Editing a minibinder against a DNA repair methyltransferase

How does a small protein grip a surface that is greasy in the middle and charged around the edge? The target, a methylated-DNA-(protein)-cysteine S-methyltransferase from Myxococcota, offers a helix of methionine, alanine, valine and leucine, bordered by arginines and acidic residues. A binder has to cover the nonpolar part while accommodating those charges. All structures and binding effects here come from computation, with nothing measured.

Target sequence: MAEPAGWAQFYRVVKRIPRGRVATYGQVALAAGKPGAARQVGYAMAALRGTRHAVPWQRVLGARPRGRAGISLLDPMGAAVQRALLEAEGVGFDAQGRVELAEFGWRGPRGAAGRATPPPAPAAPSRSRSRTRGSSGRTRTSRRAPR

Starting binder, a 64-residue design with two helices: EDFLEDFTPKELLKIYKKMLKIFDKEMKKLIKNGGDPDEEVLGMIGFFFEFMAYVFERFLKKLQ

In silico complex, binder last:
């Protein structure tokens, strides 16, 4: 099938993300000259699933607050694949499953200096609820953080 | 040529082992839930299995 206009540009940008670095969908859209097209970047990454391409789709994540990025949990098995690939590249995840962009964020294509993640949901027919993250229950009392 | 070329054989094996654990866990959950997945769940399982095979195939190629 024909690719929507502009997807080749997204793929070219994503191919420049270095191993061990991540970018947000909005960052990829901006670098491709299509600011505001973050959702379309997500669709373009999802379309690569199950295919053999040179595009490191795993390195594109969703923006999260406080300078973080994260993997969509709409498809838990797909999310696990993406995380396993990134962990093998040396990308660290915090306790909430987020990636610190100050440490692992790609600074964008800057000529030879460029080296360095959201949601695959559009192509996935996944509508299952995300799994619960597990254990609660250690704090019966919260304490104020001391100074 | 493909994005798995960035990984060493040791890294590919590590990824594969993680995927095996994930697959095992999810299949056990499916069995406990009565083993009646809808088409979306079956699609996700199929993709995951195919990707496991792809990772292992790439691992084998890098041993040559």

Each candidate is compared with the baseline, the best design so far. Edited residues always belong to the binder, and the partners they touch belong to the target.

The first candidate has methionine in place of Leu4, which grazes the target's Leu85, and arginine in place of Ile15, which packs against Leu85 and Ala88. For this variant, binding probably deteriorates sharply. No reliable pose emerges, perhaps because a charge suits that nonpolar patch poorly.

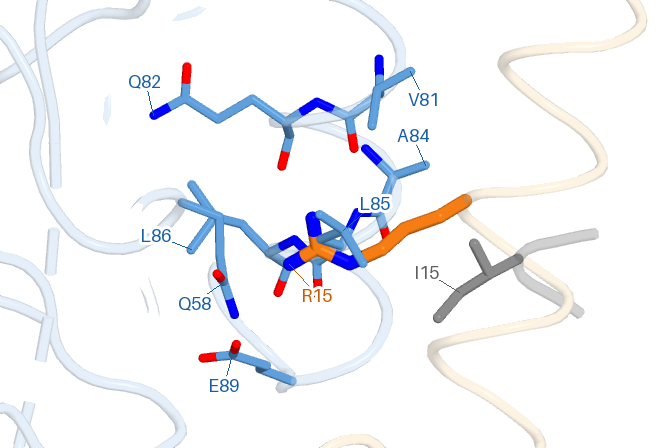
Arginine in place of Ile15, overlaid on the earlier pose near target Ala84 and Leu85, with the old side chain gray, the new orange and target residues blue. In every panel, a dashed line is a polar contact in that particular model; only those that persist from model to model count as bonds in the text.

Next come tyrosine in place of Phe23, valine in place of Phe51 and phenylalanine in place of Arg58. On the target, Phe23 brushes Met77, Phe51 covers Val81, and Arg58 has no steady partner. If you make these edits, predicted binding goes down. The pose is uncertain, though less coverage of Val81 is one possible cause.

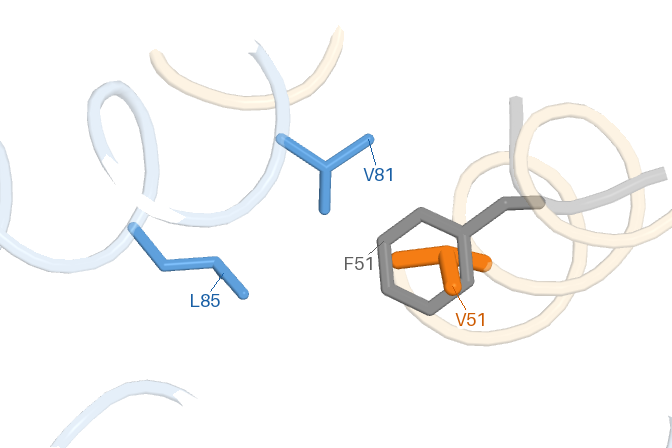
Valine in place of Phe51, with target Val81 and Leu85.

Now try arginine in place of Leu4, at the edge of the target's Leu85, and histidine in place of Phe7, which rests on Leu85, Ala88 and Glu89. This variant is annotated as affinity-lowering in the prediction. It finds no dependable pose, possibly because both edits bring polarity to a greasy spot.

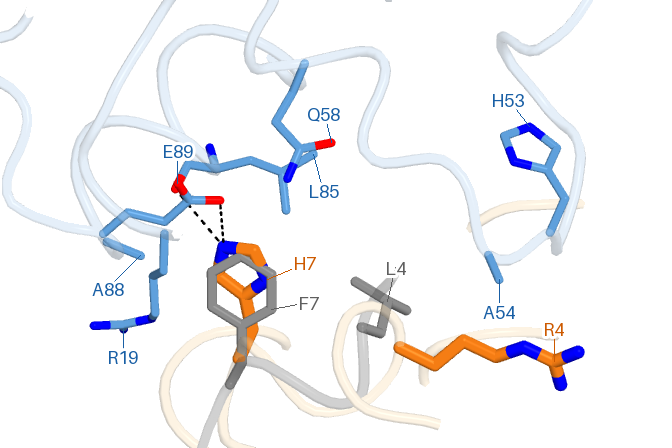
Histidine in place of Phe7 and arginine in place of Leu4, near target Leu85, Ala88 and Glu89.

Another candidate has tyrosine in place of Phe3 and histidine in place of Tyr54. Phe3 makes a backbone hydrogen bond with the target's His53 and touches Trp57, Gln58 and Leu85, while Tyr54 leans on Arg52. Binding probably improves greatly, and this becomes the baseline. Tyr3 keeps the hydrogen bond and packs against His53 and Trp57, and His54 stays on Arg52. Binder Ile15, Met19 and Met44 gain contacts along the target helix and its preceding turn, suggesting better seating overall, though neither edit can be credited alone.

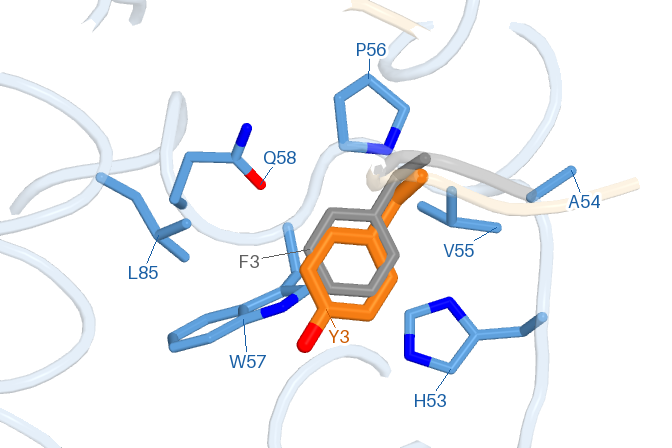
Tyrosine in place of Phe3, with target His53, Trp57 and Leu85.

Consider arginine in place of Met44, which touches the target's Pro76 and Met77, with tyrosine in place of Phe48, also on Met77. If you make these edits, modelled binding drops. Arg44 forms a salt bridge with Asp75 and Tyr48 reaches Val81, but binder Phe47 loses Val81. An exposed salt bridge may not repay the lost packing.

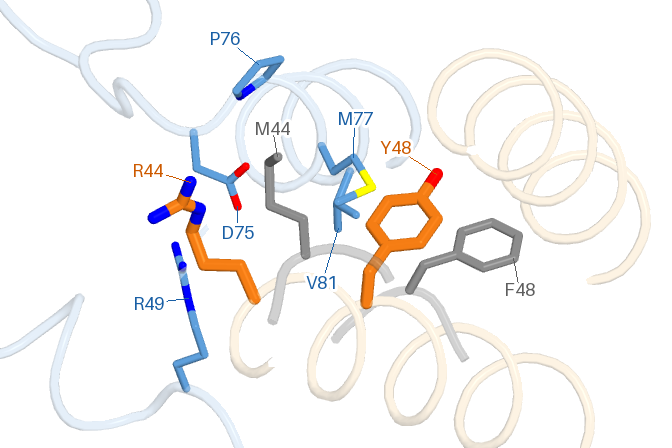
Arginine in place of Met44 and tyrosine in place of Phe48, near target Asp75 and Met77.

Take aspartate in place of Ile22, on the target's Ala80, and methionine in place of Phe47, which spans Arg49, Met77 and Val81. The prediction marks this variant as strongly affinity-lowering. Asp22 puts a charge against Ala80, and Met47 retains only Arg49. Both edits plausibly weaken the nonpolar center.

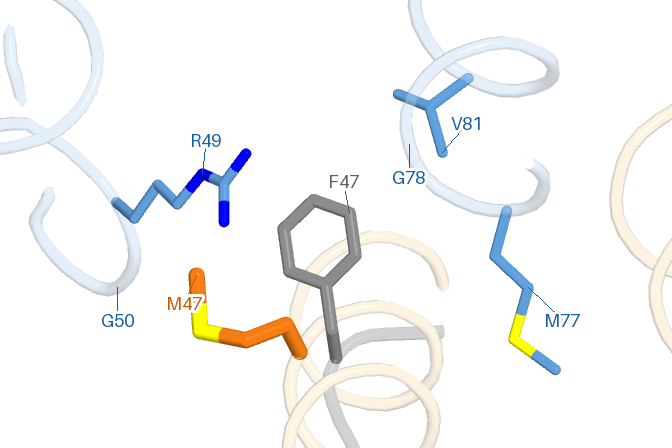
Methionine in place of Phe47, with target Arg49, Met77 and Val81.

The next pair is isoleucine in place of Met44 and methionine in place of Phe48, both neighbors of the target's Met77. Binding probably deteriorates. Ile44 keeps Met77 but gives up Pro76, and Met48 only skims Met77, so staying hydrophobic seems insufficient to preserve the fit.

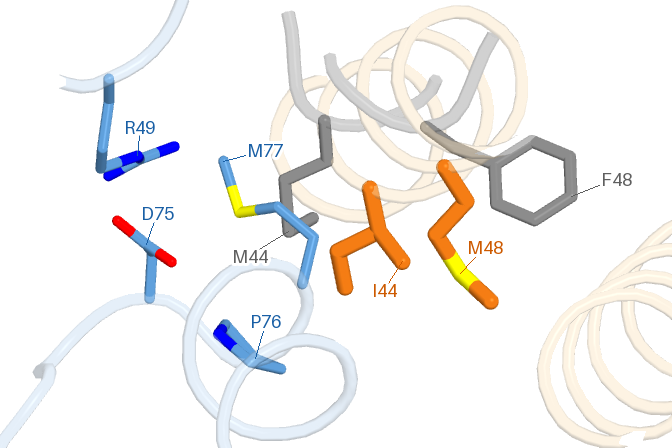
Isoleucine in place of Met44 and methionine in place of Phe48, near target Pro76 and Met77.

Now put valine in place of Met19, which touches the target's Ala80, Val81 and Ala84, and methionine in place of Phe51, on Val81 and Leu85. Predicted binding stays about level, and the baseline stands. Both new residues hold only Val81, but gains elsewhere, including binder Ile15 on Leu85, may compensate.

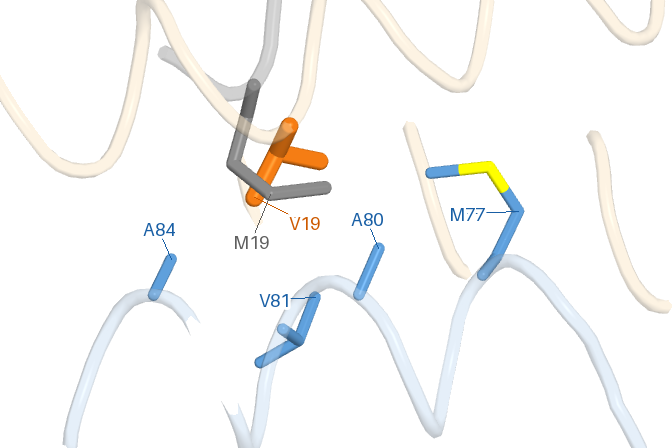
Valine in place of Met19, with target Ala80, Val81 and Ala84.

Then comes histidine in place of Phe47, over the target's Arg49, Met77 and Val81, with arginine in place of Glu57, a salt-bridge partner of Arg52. This variant is computed to be affinity-lowering. His47 has no steady contact, and Arg57 sits near the like charge of Arg52. Lost packing and repulsion could both contribute.

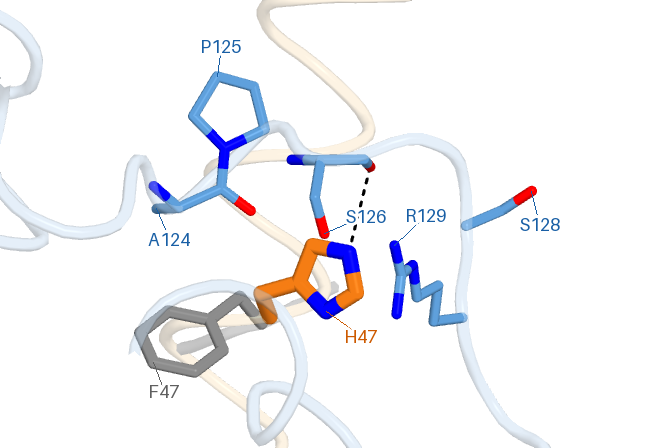
Histidine in place of Phe47, with the old binder overlaid on the new pose and target Ala124, Pro125 and Arg129 drawn.

Try alanine in place of Leu4, which skims the target's Leu85, and leucine in place of Phe48, on Met77. Binding probably deteriorates a great deal. Ala4 loses touch with the target, and Leu48 merely brushes Met77 and Val81. These modest changes do not explain so large a drop.

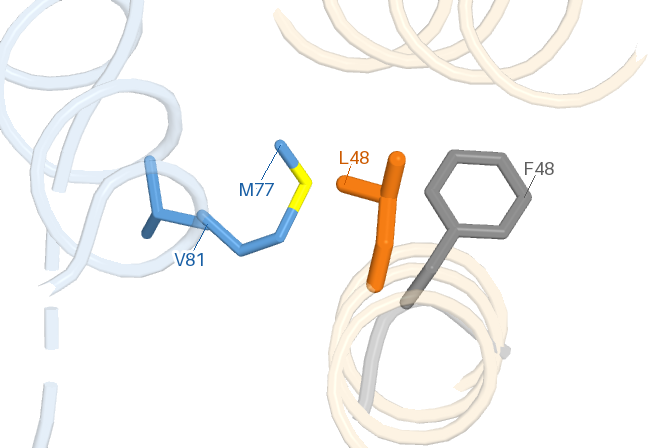
Leucine in place of Phe48, with the old binder overlaid on the new pose near target Met77 and Val81.

Valine in place of Met19 returns, now with glutamine in place of Met44. The methionines touch the target's Ala80, Val81 and Ala84, and its Pro76 and Met77, respectively. If you make these edits, predicted binding goes up, and both enter the baseline. Val19 holds Val81, Gln44 lies against Asp75 and Met77, and binder Ile15 and Glu26 gain Leu85 and Pro76. A neutral amide may suit this boundary between charged and greasy surface.

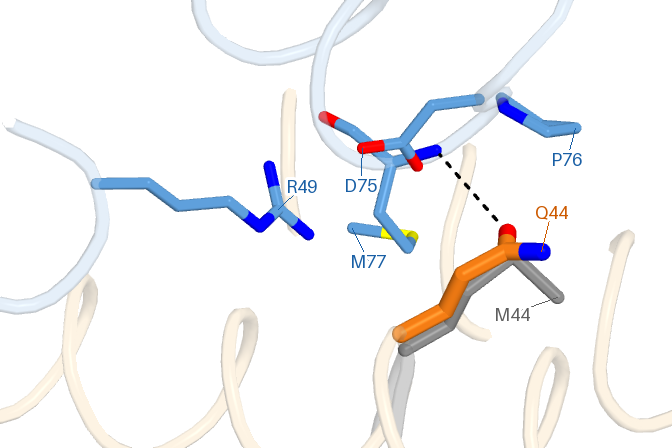
Glutamine in place of Met44, with target Asp75, Pro76 and Met77.

The following candidate has leucine in place of Asp2, alanine in place of Phe48 and methionine in place of Phe51. Asp2 grazes the target's His53 and Ala54, while the rings cover Met77, Val81 and Leu85. The variant is predicted to be strongly affinity-lowering. No convincing pose appears, and removing two neighboring rings together may be too much.

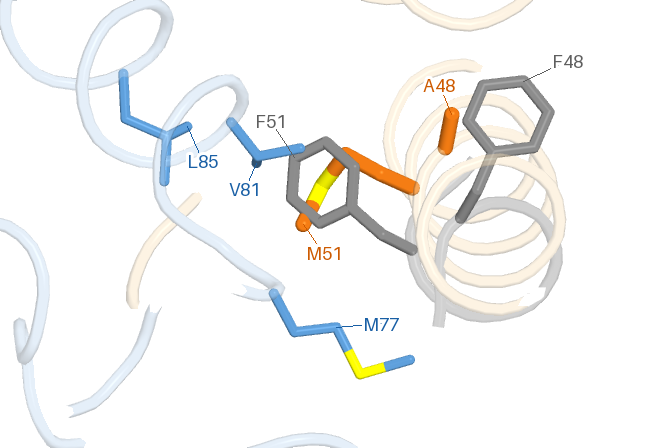
Methionine in place of Phe51 and alanine in place of Phe48, with target Met77, Val81 and Leu85.

Consider phenylalanine in place of Glu1, lightly touching the target's His53 and Ala54, and tyrosine in place of Phe51, on Val81 and Leu85. Binding probably deteriorates steeply. The complex cannot be modelled reliably. Burying a hydroxyl against nonpolar residues may be costly, but the terminal edit could also matter.

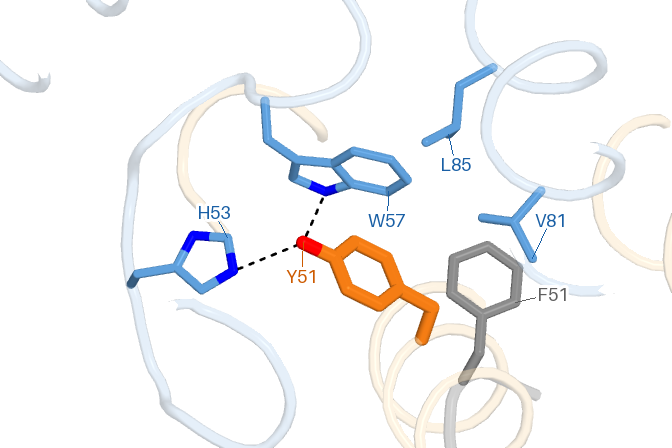
Tyrosine in place of Phe51, with target Trp57, Val81 and Leu85.

Next are glutamate in place of Asp6, whose backbone hydrogen-bonds to the target's Arg19, and methionine in place of Ile22, on Ala80. If you make these edits, expected binding stays roughly put, and neither is kept. Both contacts survive. Glu6 adds a salt bridge with Arg59 but approaches the negative Glu89, effects that may cancel.

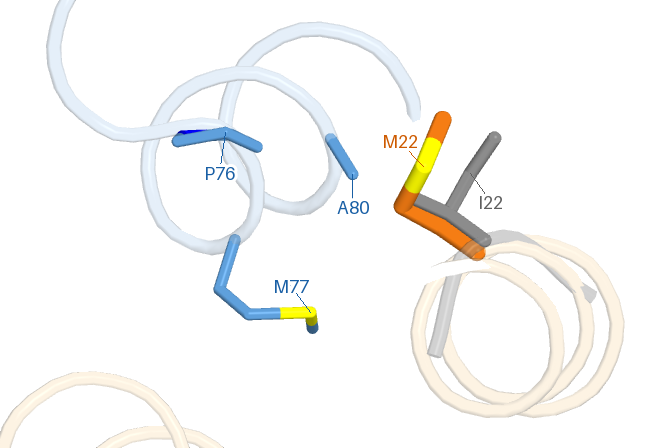
Methionine in place of Ile22, with target Pro76, Met77 and Ala80.

Take aspartate in place of Glu11, salt-bridged to the target's Arg19, and tyrosine in place of Phe23, on Met77. The model classes this variant as affinity-lowering. Both interactions persist and Asp11 adds Ala88, while binder Gln44 loses Met77. The contacts offer no clear explanation.

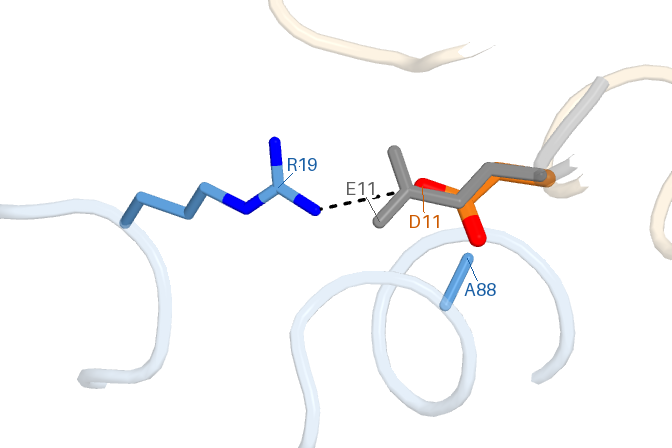
Aspartate in place of Glu11, with target Arg19 and Ala88.

Now try tyrosine in place of Ile15, on the target's Ala84, Leu85 and Ala88, and isoleucine in place of Val19, on Val81. Binding probably deteriorates markedly. Tyr15 trades Leu85 for Glu87, Ile19 shifts to Ala84, and binder Lys18 loses Ala84. The extra bulk may disturb how the helices nest.

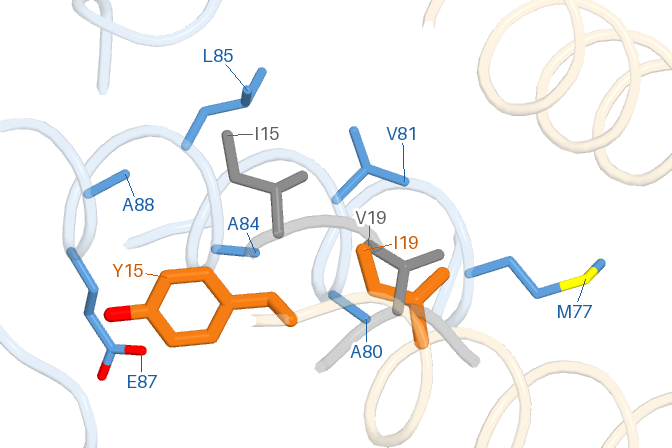
Tyrosine in place of Ile15 and isoleucine in place of Val19, along target Val81, Ala84, Leu85 and Ala88.

Another candidate combines isoleucine in place of Tyr3, tryptophan in place of Phe48 and glutamate in place of His54. The old residues touch the target's His53 and Trp57, its Met77, and its Arg52, respectively. Predicted binding hardly moves, so the baseline stays. Trp48 packs broadly and hydrogen-bonds to Asp75, and Glu54 pairs with Arg52. Those gains may be offset as Ile3 loses the backbone bond to His53 and binder Phe47 loses Gly78 and Val81.

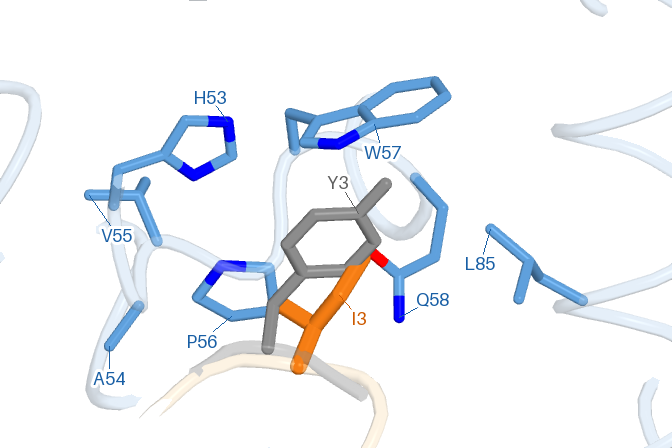
Isoleucine in place of Tyr3, with target His53, Ala54 and Trp57.

Then come glutamate in place of Asp6, glutamate in place of Val41 and alanine in place of Phe48. Asp6 bonds through its backbone to the target's Arg19, Val41 has no steady partner, and Phe48 touches Met77. This variant is annotated as affinity-enhancing in the prediction and becomes the baseline. Glu6 packs against Arg19 and bridges to Arg59, Glu41 makes no steady contact, and Ala48 still meets Met77. Binder Tyr3 gains a hydrogen bond to Trp57, and Ile22 reaches Met77. The binder may be settling differently, but both Glu6 and Ala48 have appeared without benefit, so the credit belongs to the combination.

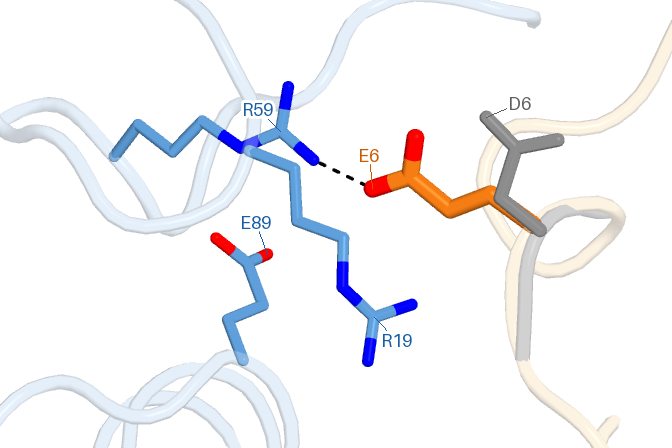
Glutamate in place of Asp6, with target Arg19, Arg59 and Glu89.

Consider glycine in place of Met27 and leucine in place of Ala48, both on the target's Met77. Binding probably deteriorates. Leu48 keeps that contact, but Gly27 loses it, as do binder Ile22 and Phe23. Glycine may loosen the first helix, or leucine may shift the packing.

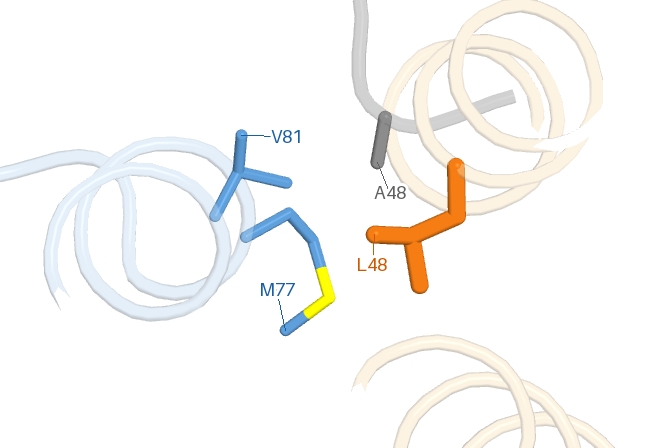
Leucine in place of Ala48, with target Met77 and Val81.

The best design therefore carries Tyr3, Glu6, Val19, Glu41, Gln44, Ala48 and His54. It has a confidently modelled interface and is predicted to bind far better than the starting binder.

Final sequence: EDYLEEFTPKELLKIYKKVLKIFDKEMKKLIKNGGDPDEEELGQIGFAFEFMAHVFERFLKKLQ

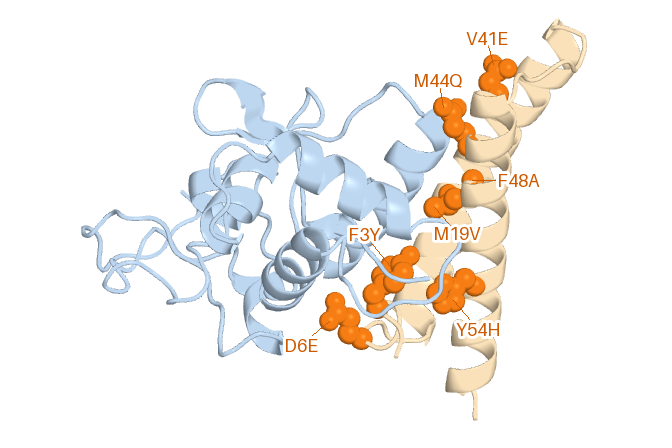
The final complex, with the target pale blue, the binder pale orange and side chains that differ from the start as orange spheres.

The predictions favor nonpolar coverage of the target helix from Met77 to Ala88. On the binder, that means phenylalanines at 7, 47 and 51, compact aliphatic residues at 15 and 19, and hydrophobic side chains at 22, 23 and 27 around the target's Met77. Position 48 depends on its context, with alanine serving in the best combination.

At the rim, they favor binder Tyr3 against the target's His53 and Trp57, neutral Gln44 beside Asp75, and complementary charges: binder Glu6, Glu11, Glu57 and Lys18 facing target Arg59, Arg19, Arg52 and Glu87, respectively. Since every candidate combines edits, these preferences remain inferences. They argue against charges on the nonpolar patch, a bulky ring at binder position 15, a positive residue facing the target's Arg52, and giving up central packing for an extra salt bridge.